# Minibinder mutations against a Paenibacillaceae thioesterase domain-containing protein

The target was a thioesterase domain-containing protein from Paenibacillaceae.

Target sequence: MQKDQESLLEFIRDTLKNGTEDEQQILYLARQAIEYMRDRKRKTAYLSGFLGLQGEYLEDGTYRFEVPITPFMLNGLNIVHGGITATLADAVMGSVASRSTGYKVVTTEMNVHYLSPGTGDKLIATASVLRRGKTLCVCECKIHNDQSRLVLAGTGTFYLIEPR

Starting binder: SKELLAAIKYVQEELLEGSDDSVLNMVYELKQMVKNSEEKTETTKKIMAILKELAKEVKENQNTLSEEELREILKASIEEIIEMLEKELQ

Predicted structure:
Amino acid sequence: MQKDQESLLEFIRDTLKNGTEDEQQILYLARQAIEYMRDRKRKTAYLSGFLGLQGEYLEDGTYRFEVPITPFMLNGLNIVHGGITATLADAVMGSVASRSTGYKVVTTEMNVHYLSPGTGDKLIATASVLRRGKTLCVCECKIHNDQSRLVLAGTGTFYLIEPR
Amino acid sequence: SKELLAAIKYVQEELLEGSDDSVLNMVYELKQMVKNSEEKTETTKKIMAILKELAKEVKENQNTLSEEELREILKASIEEIIEMLEKELQ
């Protein structure tokens, strides 16, 4: 236990001193995820901090996340991994479903289309409620990069579990 | 309805606990809760009108009032809305 902690500290120190910029950014993301959870009194997910999720409603009722593209997200072609953009789609639709209904939600179905490579400096994910029923909430989403290229479009269905 | 009332009380608690959300974002959230409510009663129509006027007031004053002053305006409106919903349920 203590030996493993000292080994990790030495690894972190060496990486911050001698590592690549990308390696250092990965370490900073881990710190960000932990601080994100602490700042929200453990009422969120560590994934939210790793992605840098920060959301707001627009006047028209659309909910938006704006996240930086980080080395963590990139595949071997330096394109945002399709699983990451799908995760962002799930997060933005789940957020608008939960906030618009006042319920905790779980995803029951999601359909996405990958329309162009995730490139650039930022991803902008937007979602809105298409239909709220008694137990289900259906949402749509789009993800653009910072050059307004459409990266992903999708829909999702969310089960309303219980009041937040 | 009981569901709408519970959702609005959740926002009231977030406001009292010192949420990081802007007042305008919280007003937009309240509007979406009412819009997506299953019930379209005279009470929900009145509440939506209150929220639309509140959004306008907040936008007009966001550069002249502090965020704390805007929070006080939101607190008062939320209390009124909760009273309206509670009266409807009785």
């Amino acid at each position: 236990m203590q030996k493993d902690q000292e080994s990790l500290l030495e690894f972190i120190r060496d990486t911050l001193k001698n590592g690549t910029e990308d390696e250092q950014q990965i370490l900073y993301l881990a710190r960000q995820a932990i601080e994100y959870m602490r700042d929200r009194k453990r009422k969120t997910a560590y994934l939210s901090g790793f992605l840098g999720l920060q959301g707001e409603y627009l006047e028209d009722g659309t909910y938006r996340f704006e996240v930086p593209i980080t080395p963590f997200m990139l595949n071997g072609l330096n394109i945002v991994h399709g699983g990451i953009t799908a995760t962002l789609a799930d997060a933005v639709m789940g957020s608008v479903a939960s906030r618009s209904t006042g319920y905790k939600v779980v995803t029951t179905e999601m359909n996405v289309h990958y329309l162009s490579p995730g490139t650039g400096d930022k991803l902008i994910a937007t979602a809105s409620v298409l239909r709220r029923g008694k137990t289900l909430c259906v949402c749509e989403c789009k993800i653009h990069n910072d050059q307004s290229r459409l990266v992903l479009a999708g829909t999702g269905t969310f089960y309303l579990i219980e009041p937040r | 309805s009981k569901e709408l009332l519970a959702a609005i009380k959740y926002v009231q608690e977030e406001l009292l606990e010192g949420s990081d959300d802007s007042v305008l974002n919280m007003v937009y959230e309240l509007k979406q809760m009412v819009k997506n409510s299953e019930e379209k009663t005279e009470t929900t129509k009145k509440i939506m009108a209150i929220l639309k006027e509140l959004a306008k007031e907040v936008k007009e004053n966001q550069n002249t009032l502090s965020e704390e002053e805007l929070r006080e305006i939101l607190k008062a409106s939320i209390e009124e809305i909760i009273e309206m919903l509670e009266k409807e349920l009785q």

All structures and binding effects here are model predictions, and experiments might show something different.

1. M33→F changed a residue in the binder's second helix that only grazed target R99, S100 and G102. The mutant ranked far lower than the starting design, which remained the running best. It could not be placed on the target with confidence. A rigid aromatic ring may not fit where flexible methionine did.

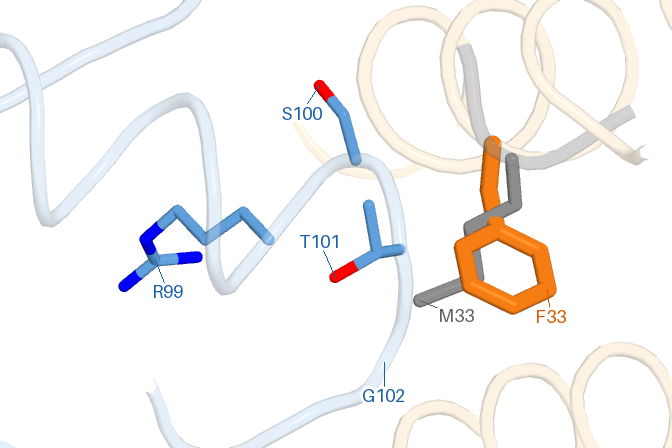
M33→F near target R99, S100, T101 and G102, with the old side chain gray, the new one orange and target residues blue. These views use one predicted model apiece and draw its polar contacts as dashes; some don't hold up in repeat predictions, and the text doesn't count them.

2. Y28→F removed the hydroxyl from a second-helix tyrosine that lay against target Y57, L58 and E59. Predicted affinity decreased. Phenylalanine touched the same residues, so the contacts did not explain the loss, although the hydroxyl may suit the polar surroundings of target E59.

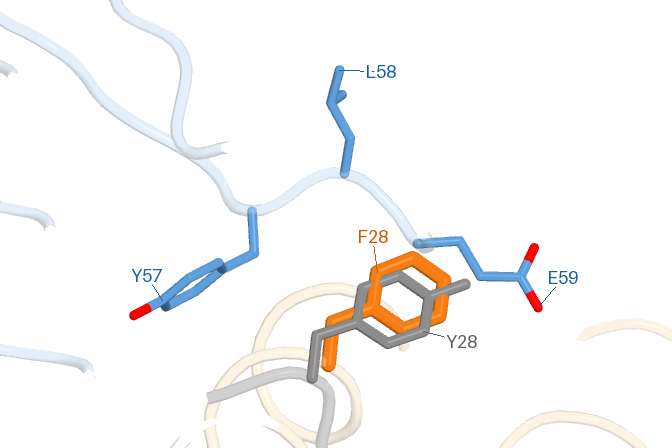
Y28→F beside target Y57, L58 and E59.

3. E29→S + Q32→N shortened two side chains in the second helix. E29 had rested on target Y57 and R99 and formed salt bridges with R99 and R164, while Q32 had touched target Y57, G61 and S100. The pair was predicted to diminish binding sharply. S29 still touched Y57 and hydrogen-bonded to the R99 backbone, but the salt bridges were gone, and N32 reached only S100. Lost reach probably outweighed new polar contacts elsewhere, though the mutations' shares could not be separated.

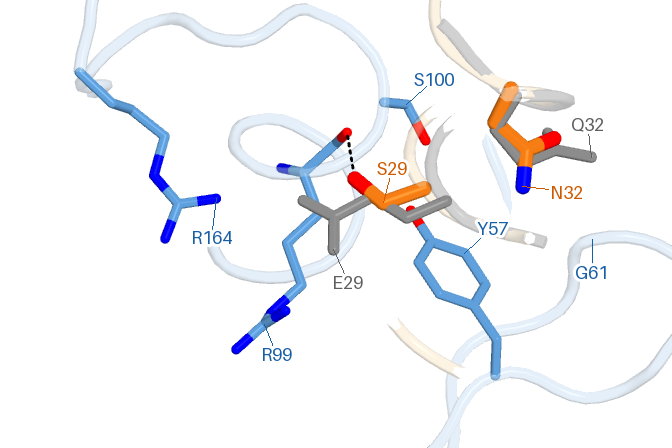
E29→S + Q32→N with target Y57, G61, R99, S100 and R164.

4. Y28→H put a smaller, more polar ring in place of the tyrosine that covered target Y57, L58 and E59. This mutant ranked lower than the running best. Histidine kept only the Y57 contact, suggesting that it was too small to span this stretch of the target.

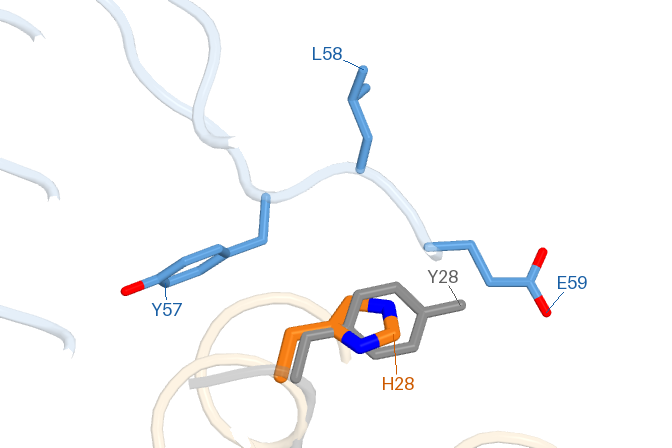
Y28→H beside target Y57, L58 and E59.

5. A7→Y + E38→D altered the first helix and the loop after the second. A7 had lightly brushed target T101 and G102, and E38 had lain against target K134 and hydrogen-bonded to its backbone. Together the mutations lowered predicted affinity. Y7 pressed against G102, D38 made no lasting contact, and binder Q32 lost target S100, although binder E17 gained a salt bridge with target R40. Either crowding by the ring or the shorter acid could have been responsible.

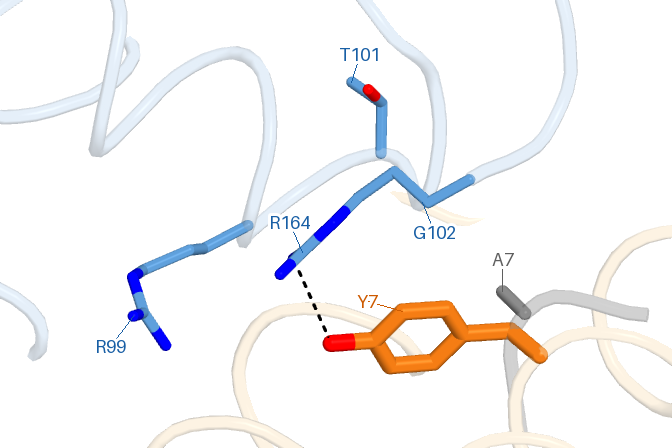
A7→Y with target R99, T101, G102 and R164.

6. A6→E added a negative charge at a first-helix position with no persistent target contact. The mutant ranked higher and became the running best. E6 made no stable contact either, while binder D20 now touched target K41 and sat near the like-charged target D39. These contacts did not readily explain the gain. Long-range attraction to the target's basic residues, or a small shift in the pose, may have contributed.

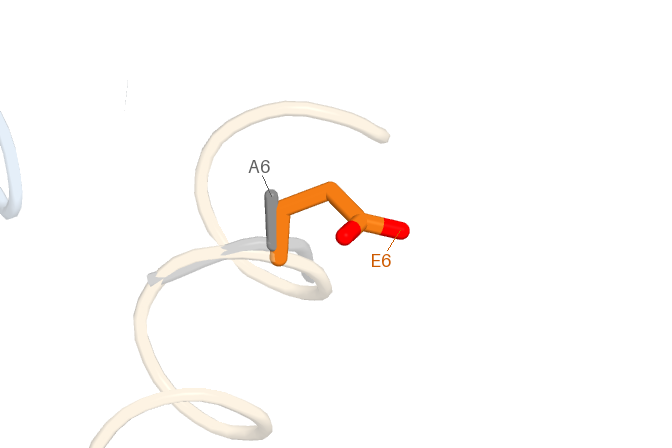
A6→E, with no target residue close enough to be drawn.

7. E3→D + N36→H was made on the design carrying E6. E3, in the first helix, had a hydrogen bond to target Y103 and a salt bridge with target R132. N36, at the end of the second helix, only skimmed target S100, V129 and R132. Predicted affinity increased, and both mutations joined E6 in the running best. D3 gave up the salt bridge but kept the Y103 hydrogen bond and also nestled against that residue. H36 lay against V129 and hydrogen-bonded through its backbone to R132. A closer fit at either site could explain the gain, since neither mutation was tested alone.

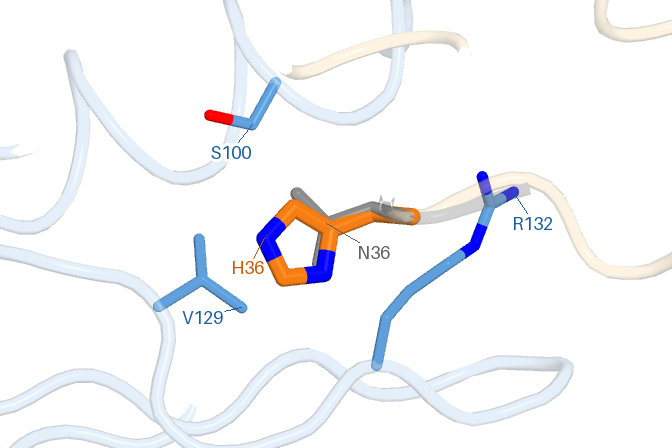
N36→H with target S100, V129 and R132.

8. E29→Q + E38→A removed two acids, the first paired with target R99 and R164 and resting on Y57 and R99, the second touching target K134. The ranking was essentially unchanged, and the running best was kept. Q29 lost the salt bridges but still lay against Y57 and R99 and hydrogen-bonded to the R99 backbone, while A38 made no steady contact. Binder Y10 gained a hydrogen bond to target R164, and binder H36 settled against target R132. Length and polarity may matter more than charge at position 29, unless these other changes masked a loss.

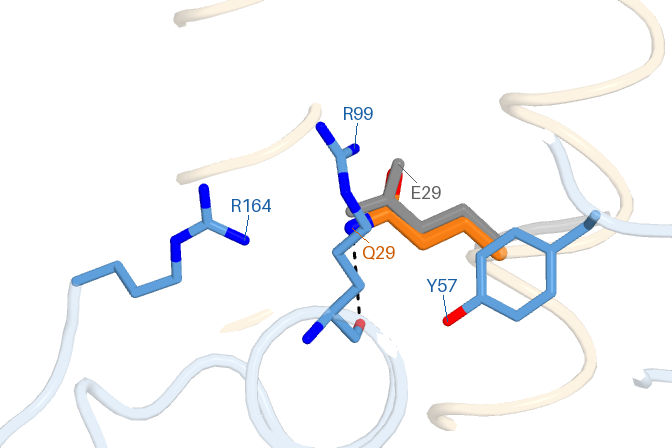
E29→Q with target Y57, R99 and R164.

9. Y28→M substituted a flexible chain for the ring lying across target Y57, L58 and E59. The mutation was predicted to diminish binding. Methionine reached Y57 and E59 but not L58, and added contact between binder H36 and target R132 did not compensate. With phenylalanine and histidine also ranking lower, the site appeared to favor tyrosine's combination of a broad ring and a polar tip.

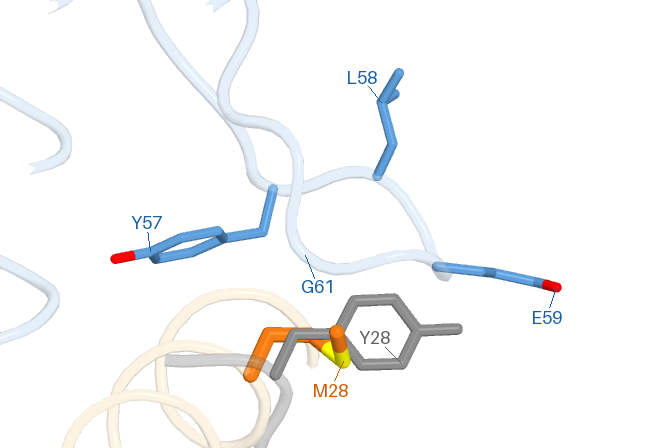
Y28→M with target Y57, L58, E59 and G61.

10. M33→Q placed a polar side chain of similar size where methionine made glancing contact with target R99, S100 and G102. Predicted affinity held about level, so M33 stayed. Q33 hydrogen-bonded to the R99 backbone and touched S100, while binder N25 lost contact with target E56. Set beside the phenylalanine result, this suggested that position 33 needed a slim, flexible side chain more than a hydrophobic one.

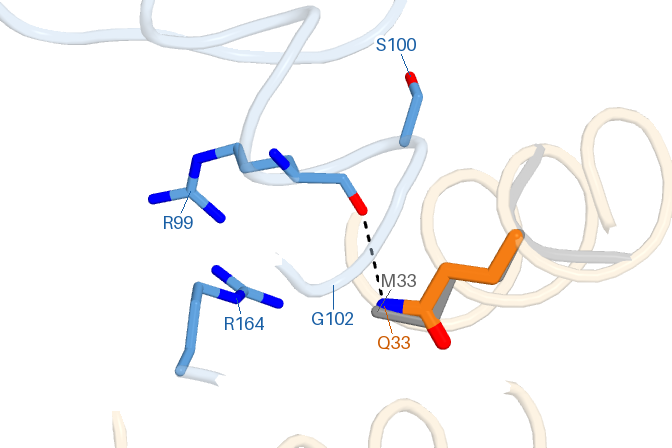
M33→Q with target R99, S100, G102 and R164.

11. Y10→H + E14→D changed two first-helix residues that engaged target R164, Y10 by lying against it and E14 through a salt bridge. The mutant ranked below the running best. H10 still touched R164 and also reached target P163, but D14 had no stable partner. Aspartate was plausibly too short for the salt bridge, although the smaller ring may also have carried a cost.

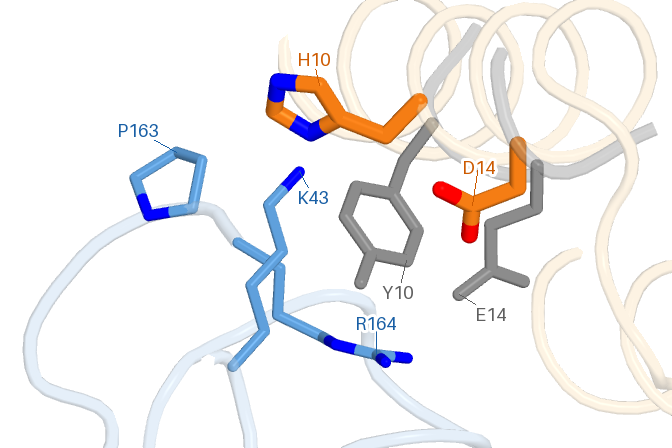
Y10→H + E14→D with target K43, P163 and R164.

12. D20→S removed an acid, in the loop between the first two helices, that sat close to the like-charged target D39. It made no appreciable difference to predicted affinity and was not carried forward. S20 had no persistent contact, and binder E17 formed a salt bridge with target K43. Any repulsion was probably weak, perhaps softened by water and the neighboring basic residues.

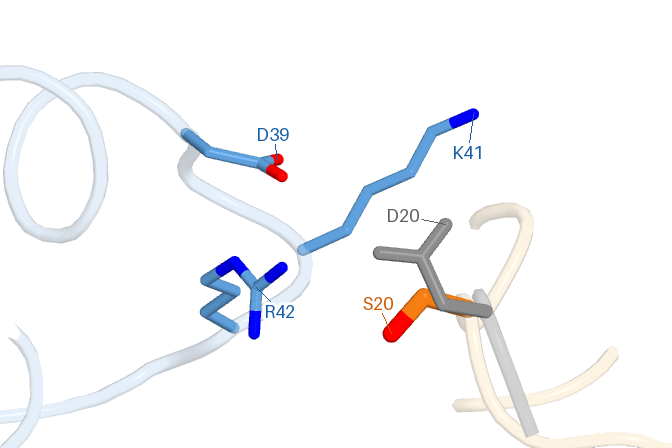
D20→S near target D39, K41 and R42.

13. E29→S, this time alone, replaced the glutamate that rested on target Y57 and R99 and paired with R99 and R164. Predicted affinity decreased. Serine made only a hydrogen bond to the R99 backbone. Binder Y28 also lost target L58, and binder Q32 lost target G61, despite new contacts from binder N25, M33 and H36. Glutamine had also lacked the salt bridges without an evident penalty, so the likelier cause was that serine was too short to support the packing around Y57.

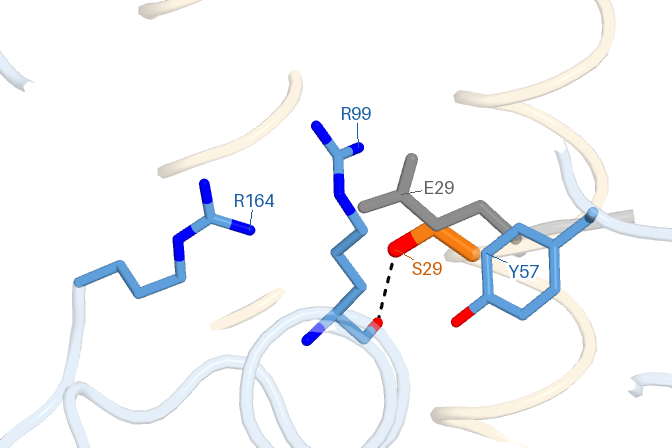
E29→S with target Y57, R99 and R164.

14. A7→N enlarged the first-helix alanine that just reached target T101 and G102. The mutant ranked lower. Asparagine hydrogen-bonded to the T101 backbone and pressed against G102, so the contacts offered no obvious cause. Space against this backbone may be tight, which would also fit the tyrosine mutant, and asparagine generally supports a helix less well than alanine.

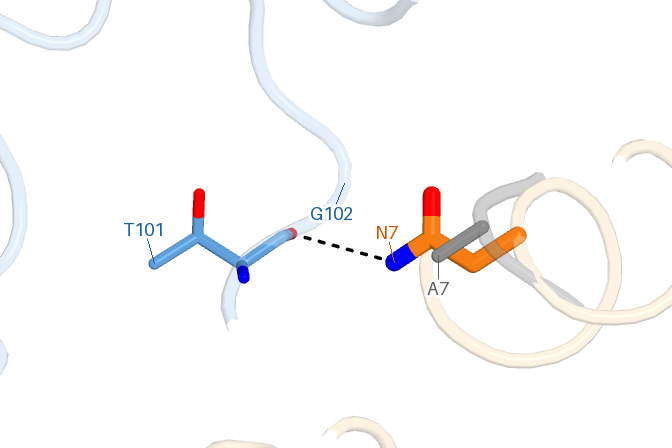
A7→N beside target T101 and G102.

15. E29→S + H36→F altered both the glutamate engaging target Y57, R99 and R164 and the histidine that touched target V129 and hydrogen-bonded through its backbone to R132. The combination was predicted to diminish binding. S29 again made only its hydrogen bond to the R99 backbone, and binder Y28 again lost target L58. F36 lay against V129 and R132 without the hydrogen bond. Serine alone could account for the decrease, so phenylalanine's own effect remained unclear.

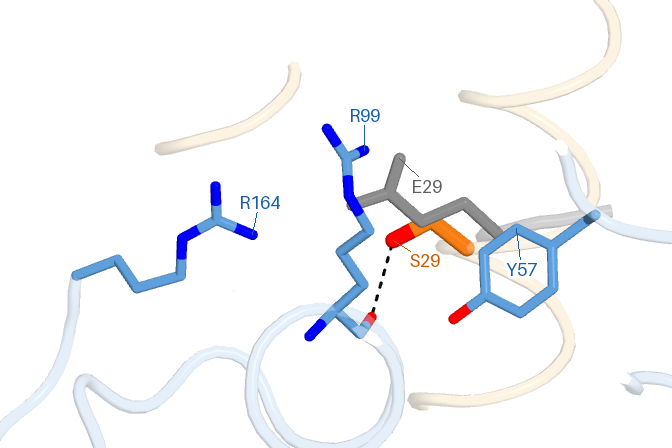
E29→S in the double mutant, with target Y57, R99 and R164.

16. D20→N + E29→I neutralized the loop acid near target D39 and put a branched hydrophobic residue in place of the glutamate contacting target Y57, R99 and R164. This mutant ranked far lower. No reliable pose emerged, leaving no contacts to interpret. Because position 20 had tolerated serine, isoleucine was the likelier cause, being poorly suited to a site lined by arginines. Neither mutation was isolated, however.

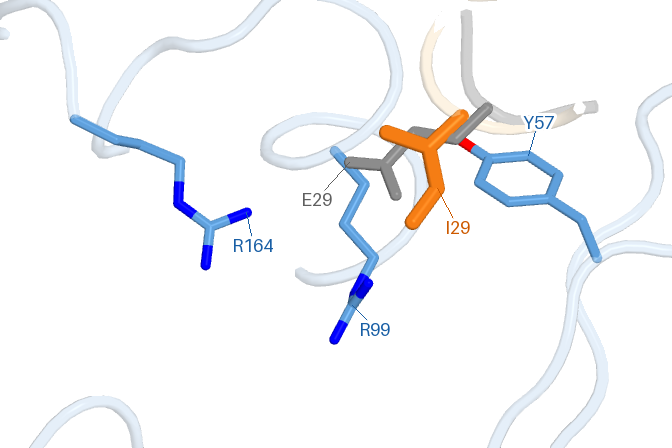
E29→I with target Y57, R99 and R164.

17. Y10→F removed the hydroxyl from the first-helix ring lying against target R164. The mutant ranked about even with the running best, and Y10 was retained. Phenylalanine kept the same contact, suggesting that the ring did the work here, whereas position 28 had favored keeping its hydroxyl.

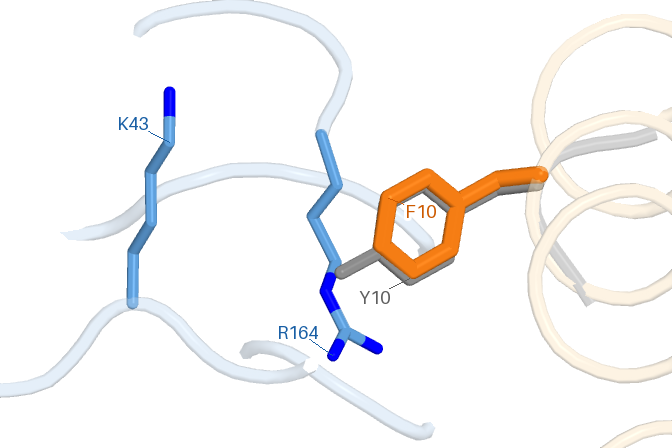
Y10→F with target K43 and R164.

The best design overall was mutant 7, carrying E3→D + A6→E + N36→H. It ranked far higher than the starting design, and its interface was predicted with confidence.

Final binder: SKDLLEAIKYVQEELLEGSDDSVLNMVYELKQMVKHSEEKTETTKKIMAILKELAKEVKENQNTLSEEELREILKASIEEIIEMLEKELQ

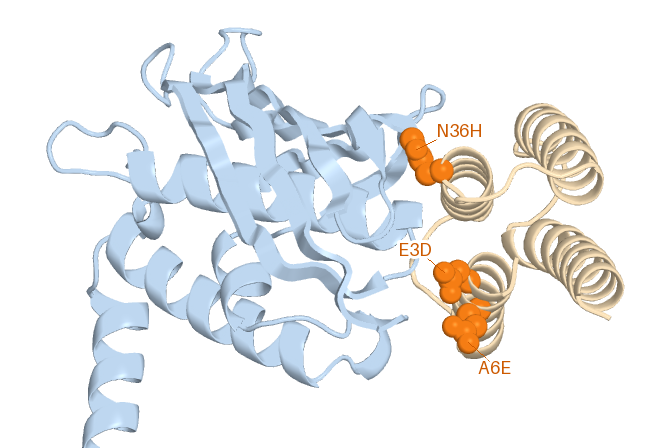
The final complex, with the target pale blue, the binder pale orange and side chains that differ from the start as orange spheres.

The predictions favored an interface centered on the binder's second helix, with Y28, E29 and Q32 gathered around target Y57. Position 28 preferred tyrosine to every alternative tried. Position 29 favored a long polar side chain reaching target Y57 and R99: glutamate also paired with R99 and R164, and glutamine appeared acceptable in a double mutant. Q32 was worth preserving, though it was never changed alone. Binder N25 hydrogen-bonded to the target Y57 backbone, and binder D21 and K59 formed salt bridges with target R99 and E59 respectively, but these positions went untested.

Around that center, the predictions favored tyrosine or phenylalanine at position 10 and probably a full-length glutamate at 14, both facing target R164. They also favored an acid at 6, for reasons the contacts left open, and the combination of D3 against target Y103 with H36 against target V129 and R132. Positions 20 and 38 seemed more forgiving.

The changes to avoid, on these predictions, were a short or probably a branched hydrophobic residue at 29, replacing Y28, enlarging A7, and a bulky ring at 33, where methionine and glutamine both fitted.